# A minibinder against a DUF547 domain

A surface that mixes aromatic rings and leucines with charged side chains poses a double problem: a binder must cover the greasy parts without stranding polar groups away from water. Here that surface belongs to a DUF547 domain-containing protein from Alphaproteobacteria, and the binder has 63 residues. All structures and outcomes are computed predictions, untested by experiment.

Target sequence: MGSAALMTLTPPNLEAAPGKSPQAMWDELLGRYVRPDSNGLNRVDYAAWKANAADMRALDAVVAGLAAIKISSLPKANQFATWANLYNAITIQVVLARFPVKSIRDIKPSLLATGPWKEPRVRVEGKQLSLDDIEHGILRKQWRDPRVHYSVNCASIGCPNLGRRGWRAETLDADLDAAARAFINSPRGVRVVGPQKLRVSSIYQWFKVDFGNNEAGILTHLRRYAAPTLLAQMTNARIMGDDYDWSINATSGS

Starting binder: MIVTVNTEGFTEESLMRYLRKILIRELKKLFGKNFYGLYDIKVDKDEETKTVTLEIIPYDYEN

In silico complex, binder last:
Amino acid sequence: MGSAALMTLTPPNLEAAPGKSPQAMWDELLGRYVRPDSNGLNRVDYAAWKANAADMRALDAVVAGLAAIKISSLPKANQFATWANLYNAITIQVVLARFPVKSIRDIKPSLLATGPWKEPRVRVEGKQLSLDDIEHGILRKQWRDPRVHYSVNCASIGCPNLGRRGWRAETLDADLDAAARAFINSPRGVRVVGPQKLRVSSIYQWFKVDFGNNEAGILTHLRRYAAPTLLAQMTNARIMGDDYDWSINATSGS
Amino acid sequence: MIVTVNTEGFTEESLMRYLRKILIRELKKLFGKNFYGLYDIKVDKDEETKTVTLEIIPYDYEN
């Protein structure tokens, strides 16, 4: 008698069941618009995306859907993936609103702004947040994991890739390691410029504190992910300087 | 980093453009030509002294 009644309450039909989840929509949009290019660089077809009104609305729905999640109640891997996906989705919104642009740094809400990162962009659990709040106040602060830097994309050629699918908790650790390897073994991450001489992405200098706060710490991190050929060239190497290409990570052809 | 500018001879618009030039110059000194936004900015205008102060504050979420 009671067992049938106790089991008759089916799991609730999710309000989002008629449509796709924010994650599924995000994966589709990334798969549609993120294009592999040479040297391990992914580009984004912003022009085609902006021309597609339905996919512009889909991106807005992704951001709204991710922002509506009670992120603080999730397991830590799910929290990380959600914050990183939200950061990347908002960054694309920002670029699309002003595309064409030569650089994300040209998207300035005021004369004293040097980019779009400090402007409030989203409300999550009642808090109004900027891109800087998400990256520095949440991702860097709460995880203290240098691989955070491979999870967020700032719409620039110099940046770690935006993937063809979103971050997900189930594979997060392996995916972050893969993203670290992809960046470090690309010319954007590390370039050998002579015997025992390297130039590195500016991200390692800007965020030095996250990489052991000195050259030795940075080199230790790089060696962890370097493929055998690069690793052999890094023996007793020194960092001679850093580079970062702020050009928009758009597909070619306007 | 704190920079104080006498406002005499500026319109509000020309003052903001000048402050922007100073900001970009100082950010390049702090972070190089490829600078990134690891900073906050505070702008204080003092009508009595006819000055404006631009302060570049290190971006620090740890206290």
């Amino acid at each position: 008698m009671g067992s049938a009644a106790l089991m008759t309450l089916t799991p609730p039909n999710l309000e989002a069941a008629p449509g796709k989840s924010p994650q599924a929509m995000w994966d589709e949009l990334l798969g549609r618009y993120v294009r592999p290019d040479s040297n391990g660089l992914n580009r984004v077809d912003y022009a085609a995306w902006k021309a597609n009104a339905a996919d512009m609305r889909a991106l807005d729905a992704v951001v709204a859907g991710l922002a509506a999640i009670k992120i603080s109640s999730l397991p830590k891997a799910n929290q990380f993936a959600t914050w990183a996906n939200l950061y990347n989705a908002i960054t694309i919104q920002v670029v699309l609103a002003r595309f064409p642009v030569k650089s994300i740094r040209d998207i300035k809400p005021s004369l004293l702004a040097t980019g779009p990162w400090k402007e409030p962009r989203v409300r999550v659990e009642g808090k109004q947040l900027s891109l800087d709040d998400i990256e520095h106040g949440i991702l860097r602060k709460q995880w203290r994991d240098p691989r955070v830097h491979y999870s967020v994309n700032c719409a620039s050629i110099g940046c770690p890739n935006l993937g063809r699918r979103g971050w997900r908790a189930e594979t997060l650790d392996a995916d972050l390691d893969a993203a670290a390897r992809a960046f470090i073994n690309s010319p954007r991450g590390v370039r050998v410029v002579g015997p025992q001489k390297l130039r590195v992405s500016s991200i390692y200098q800007w965020f030095k504190v996250d990489f052991g706060n000195n050259e030795a710490g940075i080199l230790t991190h790089l060696r962890r992910y370097a493929a055998p050929t690069l690793l052999a060239q890094m023996t007793n190497a020194r960092i001679m300087g850093d580079d970062y290409d702020w050009s928009i990570n758009a597909t070619s052809g306007s | 980093m704190i920079v104080t500018v006498n406002t005499e001879g500026f319109t509000e618009e020309s003052l903001m453009r000048y402050l922007r030039k100073i900001l970009i110059r100082e950010l390049k000194k702090l972070f190089g030509k490829n600078f990134y936004g690891l900073y906050d900015i505070k702008v204080d205008k003092d009508e009595e002294t006819k000055t404006v102060t631009l302060e570049i504050i290190p971006y620090d979420y740890e206290n």

Substitutions always refer to the binder. Each design is built on and compared with the parent, the best design so far. The starting binder cannot be placed reliably on the target.

## The binder's second strand, first helix and loops

If Asp40Glu/Val43Ala is made, the binder is predicted to bind worse. The pair lengthens an acid and trims a hydrophobic side chain in the second strand. Neither version docks convincingly, so contacts cannot explain the loss, and the parent stays.

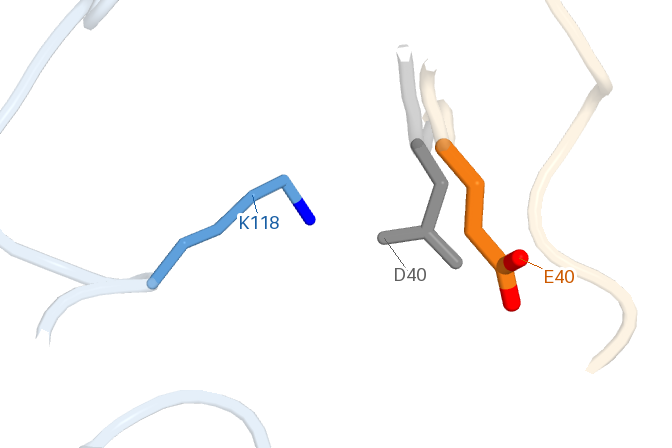
Asp40Glu near target Lys118, with the old side chain gray, the new one orange and the target blue. The close-ups each come from a single predicted structure, whose polar contacts are dashed; a bond that most other predictions lack is treated as absent in the text.

Engineered into the parent, Leu19Ser/Tyr36Lys loosens predicted binding. A helix leucine and a loop aromatic give way to more polar residues, but there is still no dependable interface to interpret. Both substitutions are dropped.

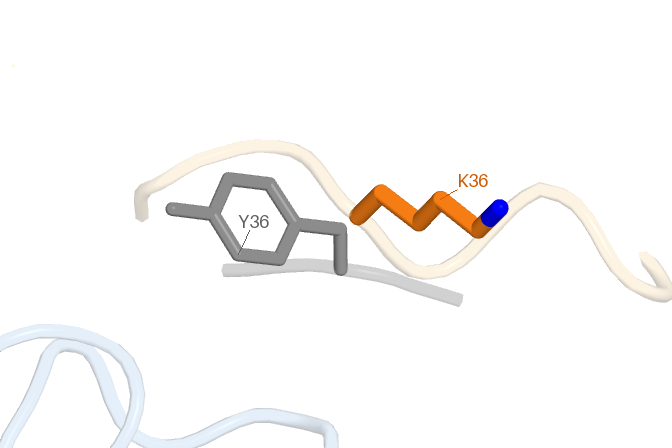
Tyr36Lys, with the old binder laid onto the new pose and no target residue near enough to draw.

Carrying Met16Gln/Asn34Asp/Leu38Pro/Tyr61Trp, the binder is expected to attach more firmly, and this becomes the parent. A credible pose now appears. Binder Gln16 rests on target Leu111, and binder Pro38 on target Phe207. Binder Asp34 lies against target Trp206, hydrogen-bonds to target Trp246 and makes a backbone hydrogen bond to target Arg105. Binder Trp61 spreads over the target's His136, Arg140, Lys141 and Arg144, a reasonable setting for an indole, which packs well against long basic side chains. The four arrive together, so none takes sole credit.

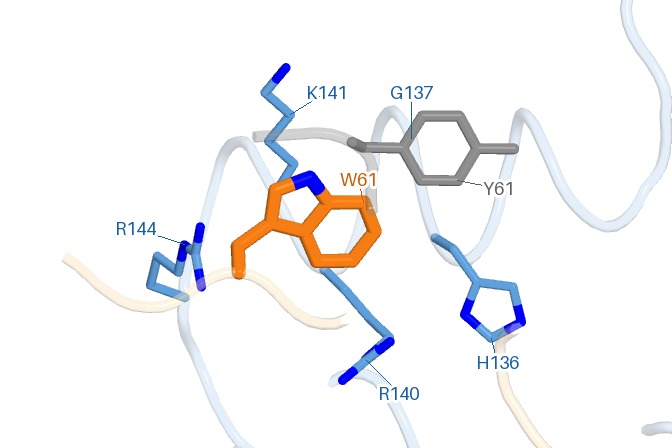
Tyr61Trp with target His136, Gly137, Arg140, Lys141 and Arg144, the old binder laid onto the new pose.

The Glu13Tyr/Tyr59Asp variant is predicted to be less able to bind, and is set aside. Binder Tyr13 only grazes target Leu111, where the glutamate had no stable partner. Binder position 59 trades packing on target His136 for a salt bridge to target Lys118. That may be a poor exchange, or the cost may lie at position 13.

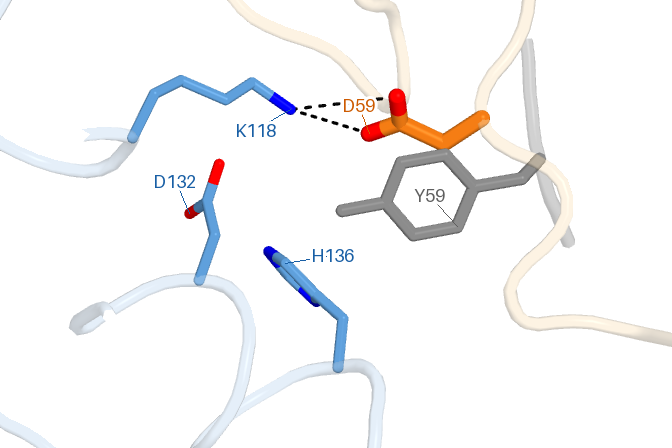
Tyr59Asp with target Lys118, Asp132 and His136.

## Around the target's aromatic cluster

With Gln16Glu/Pro38Glu, the binder is modelled to bind far worse. The parent touches target Leu111 and Phe207 through these positions, whereas the variant has no reliable pose. Charge beside hydrophobic side chains is a plausible cause, as is losing proline's backbone restraint. The parent stands.

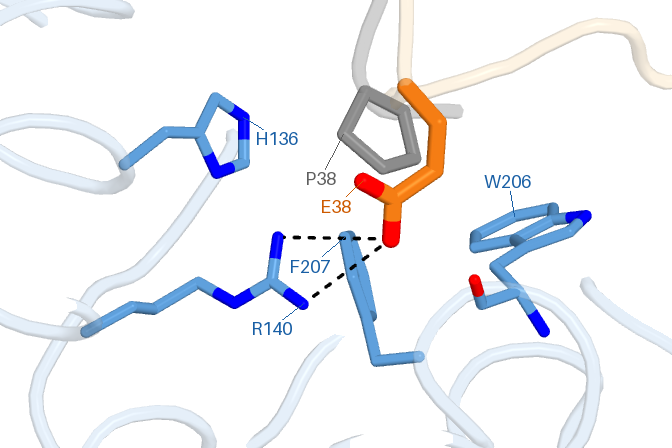
Pro38Glu with target His136, Arg140, Trp206 and Phe207.

Introduced into the same parent, Gln16Glu/Tyr36Gln greatly weakens predicted binding, and the pose again becomes uncertain. Binder Tyr36 had nestled among the target's Trp117, Trp206, Phe207 and Trp246, where an amide probably replaces a ring poorly. However, this rejected design shares Gln16Glu with the previous one, so the tyrosine's part is not isolated.

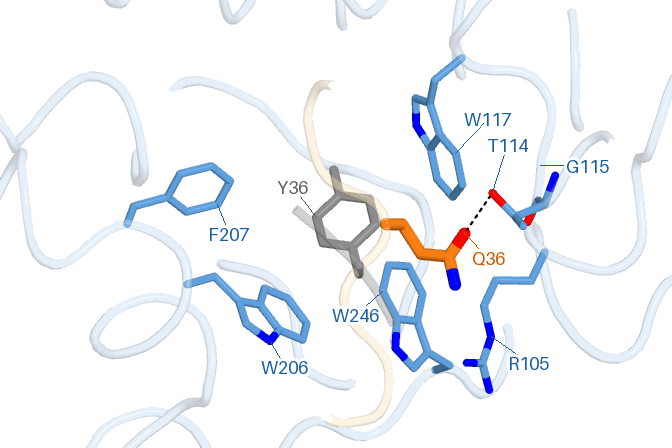
Tyr36Gln with target residues including Trp117, Trp206, Phe207 and Trp246.

Carrying Tyr39Ile/Glu62Asp, the binder is expected to attach far less firmly, and neither substitution is kept. Binder Tyr39 had hydrogen-bonded to target Thr114 and held target Lys118 through packing and a backbone hydrogen bond, while binder Glu62 had no lasting contact. The variant cannot be placed with confidence, and the lost tyrosine is the likelier cause.

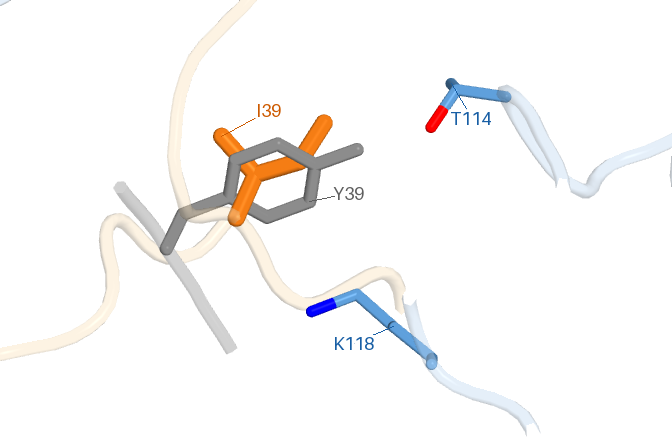
Tyr39Ile with target Thr114 and Lys118.

## The target's charged flanks

The Phe31Tyr/Val43Leu/Tyr59Asp variant is predicted to be better able to bind, and becomes the parent. Binder Tyr31 settles against target Trp206, which the phenylalanine only brushed, while binder position 43 still just skims target Leu112. Binder Asp59 gives up target His136 and this time pairs with target Arg140. A close approach between binder Asp34 and target Asp242 also disappears. Tyr59Asp has now accompanied both a loss and a gain, so its companions or its salt-bridge partner probably matter.

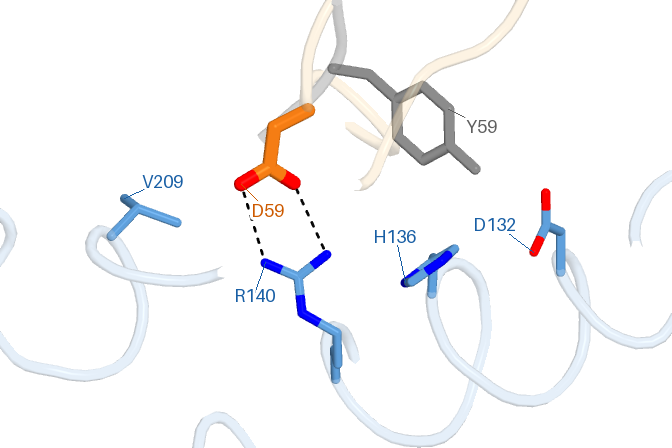
Tyr59Asp with target Asp132, His136, Arg140 and Val209.

If Asp40Ser/Glu62Asp is made, predicted binding improves, and both are carried forward. Binder position 40 remains at the fringe of target Lys118. Binder position 62 moves from grazing target Lys141 to a salt bridge with target Arg140, albeit near target Asp210, while binder Asp59 loses its own bridge. Elsewhere, binder Lys33 gains a salt bridge to target Asp242, binder Leu19 replaces Arg20 against target Leu112, and binder Pro38 leaves target Phe207. The benefit may come from this wider resettling.

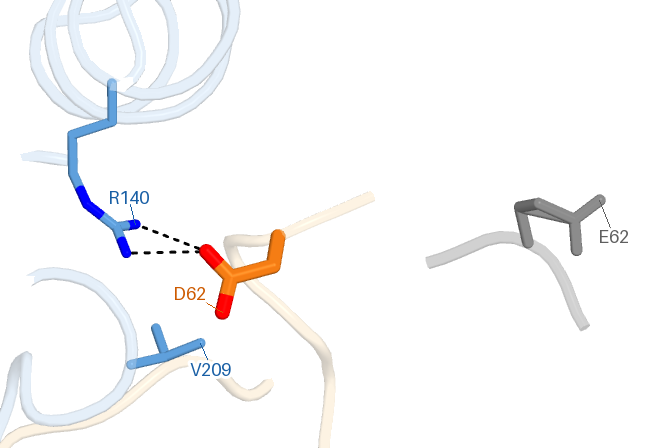
Glu62Asp with target Arg140 and Val209, the old binder laid onto the new pose.

Engineered into the parent, Lys33Arg/Phe35Tyr roughly preserves predicted binding and is not adopted. Binder Arg33 keeps a hydrogen bond to the backbone of target Asp242, but loses the salt bridge and approaches target Arg199. Either ring at binder position 35 lies on target Arg105 and Thr114. Both positions seem to tolerate conservative changes, at least together.

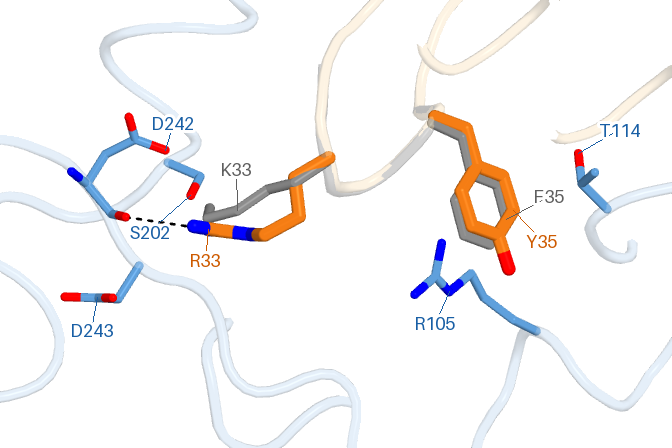
Lys33Arg/Phe35Tyr with target Arg105, Thr114, Ser202, Asp242 and Asp243.

Carrying Asp60Gly/Asn63Trp, the binder is expected to hold more firmly, giving a new parent. Binder Asn63 scarcely reached target Lys141, whereas the tryptophan lies against both that lysine and target Arg144. Binder position 60 has no stable contact either way, though glycine may help the tail turn. Binder Pro38 gains packing on target His136 and Arg140, and binder Arg20 shifts its packing from target Lys108 and Leu111 to Leu112, in place of binder Leu19. The indole is an attractive explanation, but it is not tested alone.

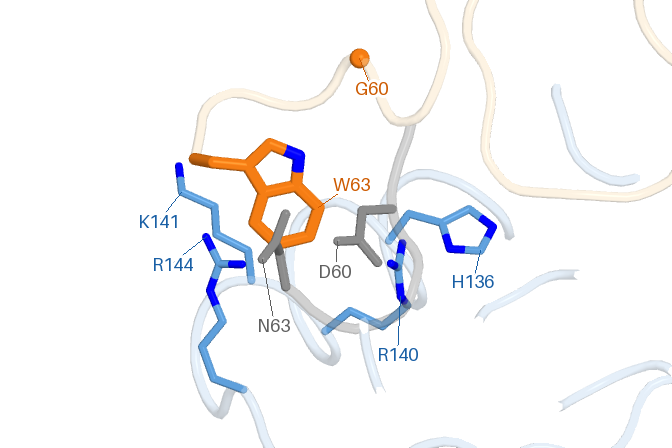
Asp60Gly/Asn63Trp with target His136, Arg140, Lys141 and Arg144, the old binder laid onto the new pose.

## The binder's central loop, tail and helix face

The Asp34Gly/Leu43Glu/Asp59Glu variant is predicted to be far less able to bind, and is discarded. Binder Gly34 only brushes target Arg105, Trp206 and Trp246, losing the aspartate's packing and hydrogen bonds. Binder position 59, paired with target Arg140 again in the parent, keeps that bridge, and position 43 stays marginal. This points to position 34, although glutamate at 43 could also unsettle the strand. New contacts from binder Tyr36 and Trp63 do not compensate.

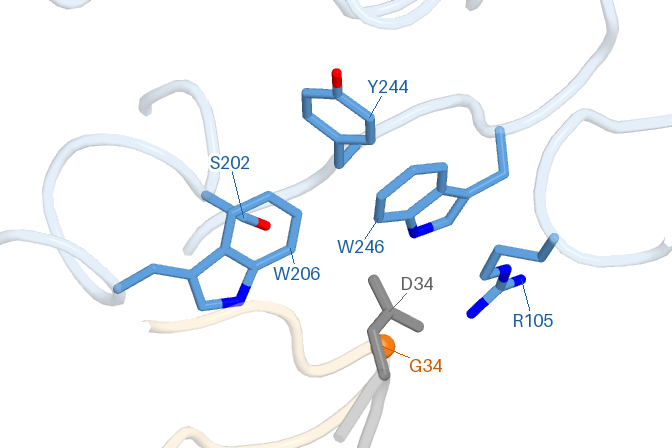
Asp34Gly with target Arg105, Ser202, Trp206, Tyr244 and Trp246.

If Trp61Arg/Asp62Asn is made, the binder is computed to bind far worse, so the parent stays. Binder Trp61 had covered the target's Asp132, His136 and Gly137 and hydrogen-bonded to its Asp133, while binder Asp62 made a backbone hydrogen bond to target Lys141. Neither replacement finds a steady partner, and binder Asp34 loses its bond to target Trp246. Removing a ring while making the tail more positive probably suits these basic surroundings badly.

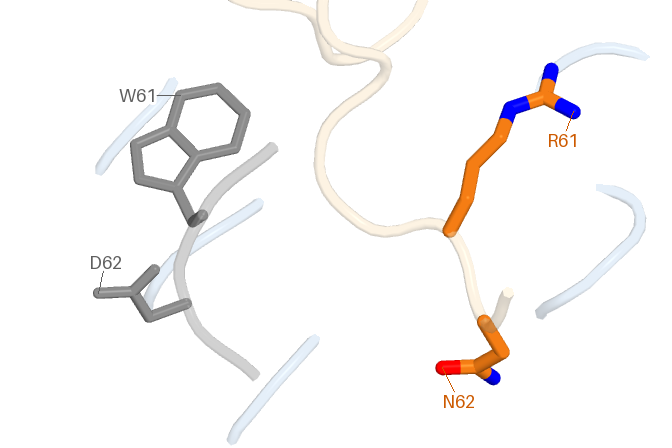
Trp61Arg/Asp62Asn, with the old binder laid onto the new pose and no target residue near enough to draw.

Built into the parent, Arg20Leu/Tyr39Phe loosens predicted binding and is not kept. Binder Leu20 still meets target Leu112, but lacks the arginine's hydrogen bonds to the backbone of target Leu111 and Ala113. Binder Phe39 keeps its hold on target Lys118 but has no hydroxyl for target Thr114. With much of the packing retained, the missing hydrogen bonds are the likely cost.

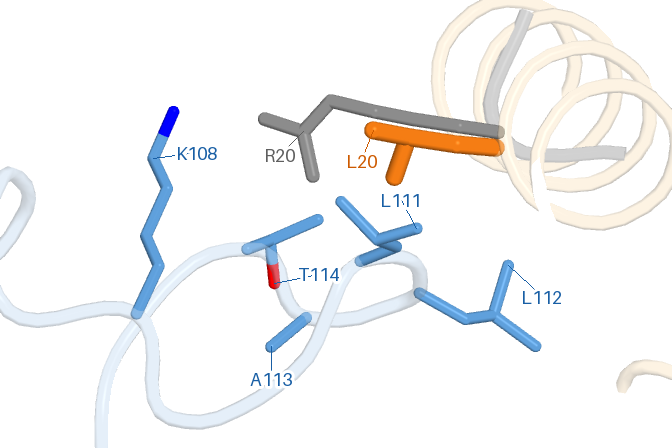
Arg20Leu with target Lys108, Leu111, Leu112, Ala113 and Thr114.

Carrying Ile24Leu/Asp34Leu/Asp62Glu, the binder is expected to attach far less firmly, and the parent remains. Binder Leu34 keeps the contacts with target Arg105 and Trp206 and adds target Tyr244, but loses the hydrogen bond to target Trp246. Binder Glu62 lets go of target Lys141, while binder position 24 hardly meets target Thr114 in either form. Extra hydrophobic contact apparently cannot make up for the polar losses.

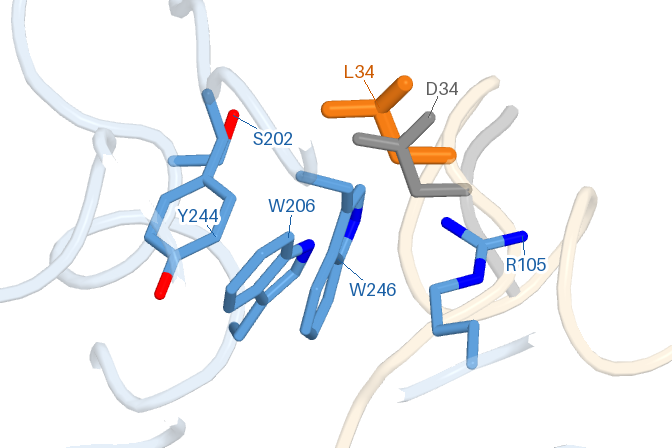
Asp34Leu with target Arg105, Ser202, Trp206, Tyr244 and Trp246.

The Arg20Trp/Ile24Leu/Tyr39Glu/Asp59Trp variant is predicted to be far less able to bind, and is rejected. It removes side chains that bonded to the target's Leu111, Ala113, Thr114 and Arg140. No trustworthy pose remains, so the damage cannot be apportioned.

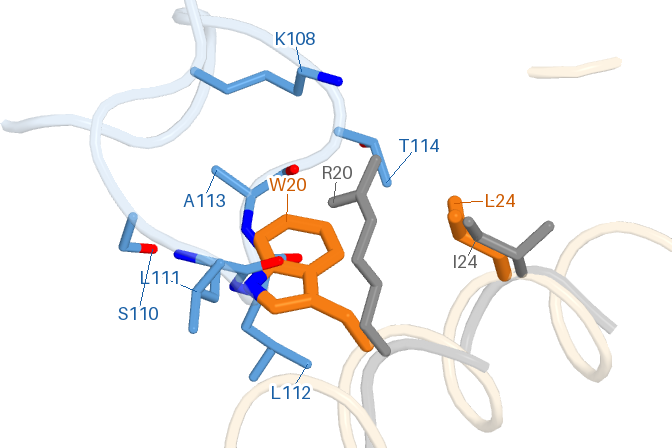
Arg20Trp/Ile24Leu with target Lys108 and Ser110 through Thr114, the variant laid onto the parent's pose.

With Asp34Asn/Tyr36Gln/Trp63Gln, the binder is modelled to bind far worse, and the parent is retained. Binder Asn34 hydrogen-bonds to target Ser202 instead of Trp246. Binder Gln36 stays among the target's tryptophans and gains a bond to the backbone of target Thr114, but loses target Phe207. Binder Gln63 leaves target Lys141 and Arg144. The new hydrogen bonds seem a poor return for two rings and a carboxylate.

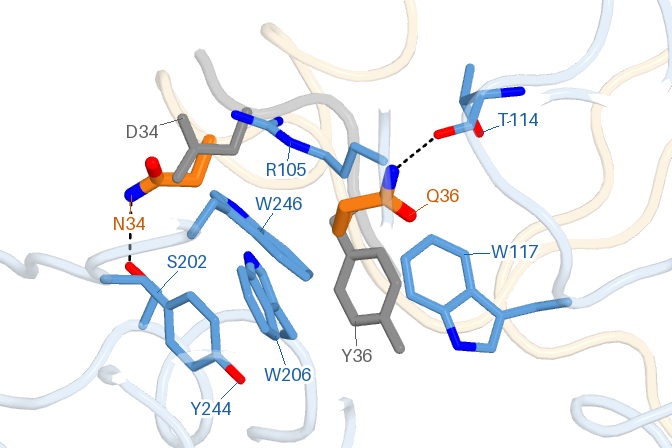
Asp34Asn/Tyr36Gln with target residues including Thr114, Trp117, Ser202, Trp206 and Trp246.

## The whole interface

The best design is the parent established by Asp60Gly/Asn63Trp, which also carries Met16Gln/Asn34Asp/Leu38Pro/Tyr61Trp, Phe31Tyr/Val43Leu/Tyr59Asp and Asp40Ser/Glu62Asp. It is predicted to bind far better than the start, with a confidently modelled interface.

Final binder: MIVTVNTEGFTEESLQRYLRKILIRELKKLYGKDFYGPYSIKLDKDEETKTVTLEIIPDGWDW

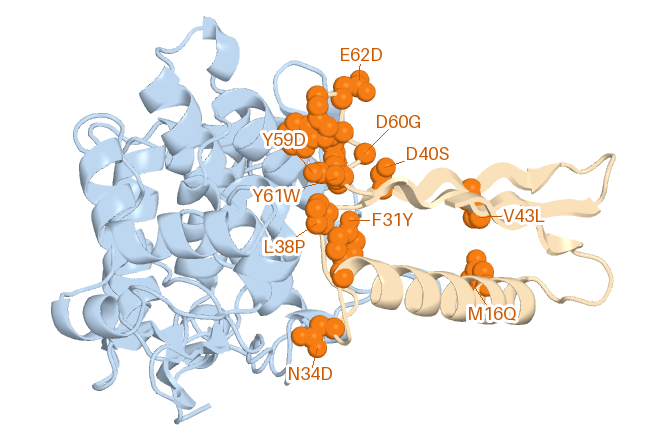
The final complex, with the target pale blue, the binder pale orange and side chains that differ from the start as orange spheres.

The predictions favor aromatic packing framed by specific hydrogen bonds, though each position's role is inferred from grouped substitutions. In the binder's central loop, that means Tyr36 in the target's aromatic cluster, Pro38 beside it, and Asp34 bonded to target Trp246. In the tail, they favor Trp61 and Trp63 along the target's stretch from Asp132 to Arg144, with short acids at 59 and 62 near its basic residues. Facing the target loop from Leu111 to Lys118, they favor neutral Gln16 and Leu23 for packing, and Arg20 and Tyr39 for both packing and hydrogen bonds.

They disfavor designs that put acids at binder positions 16 and 38, replace Asp34, remove the rings at 36, 39, 61 or 63, or strip the hydrogen-bonding groups from 20 and 39.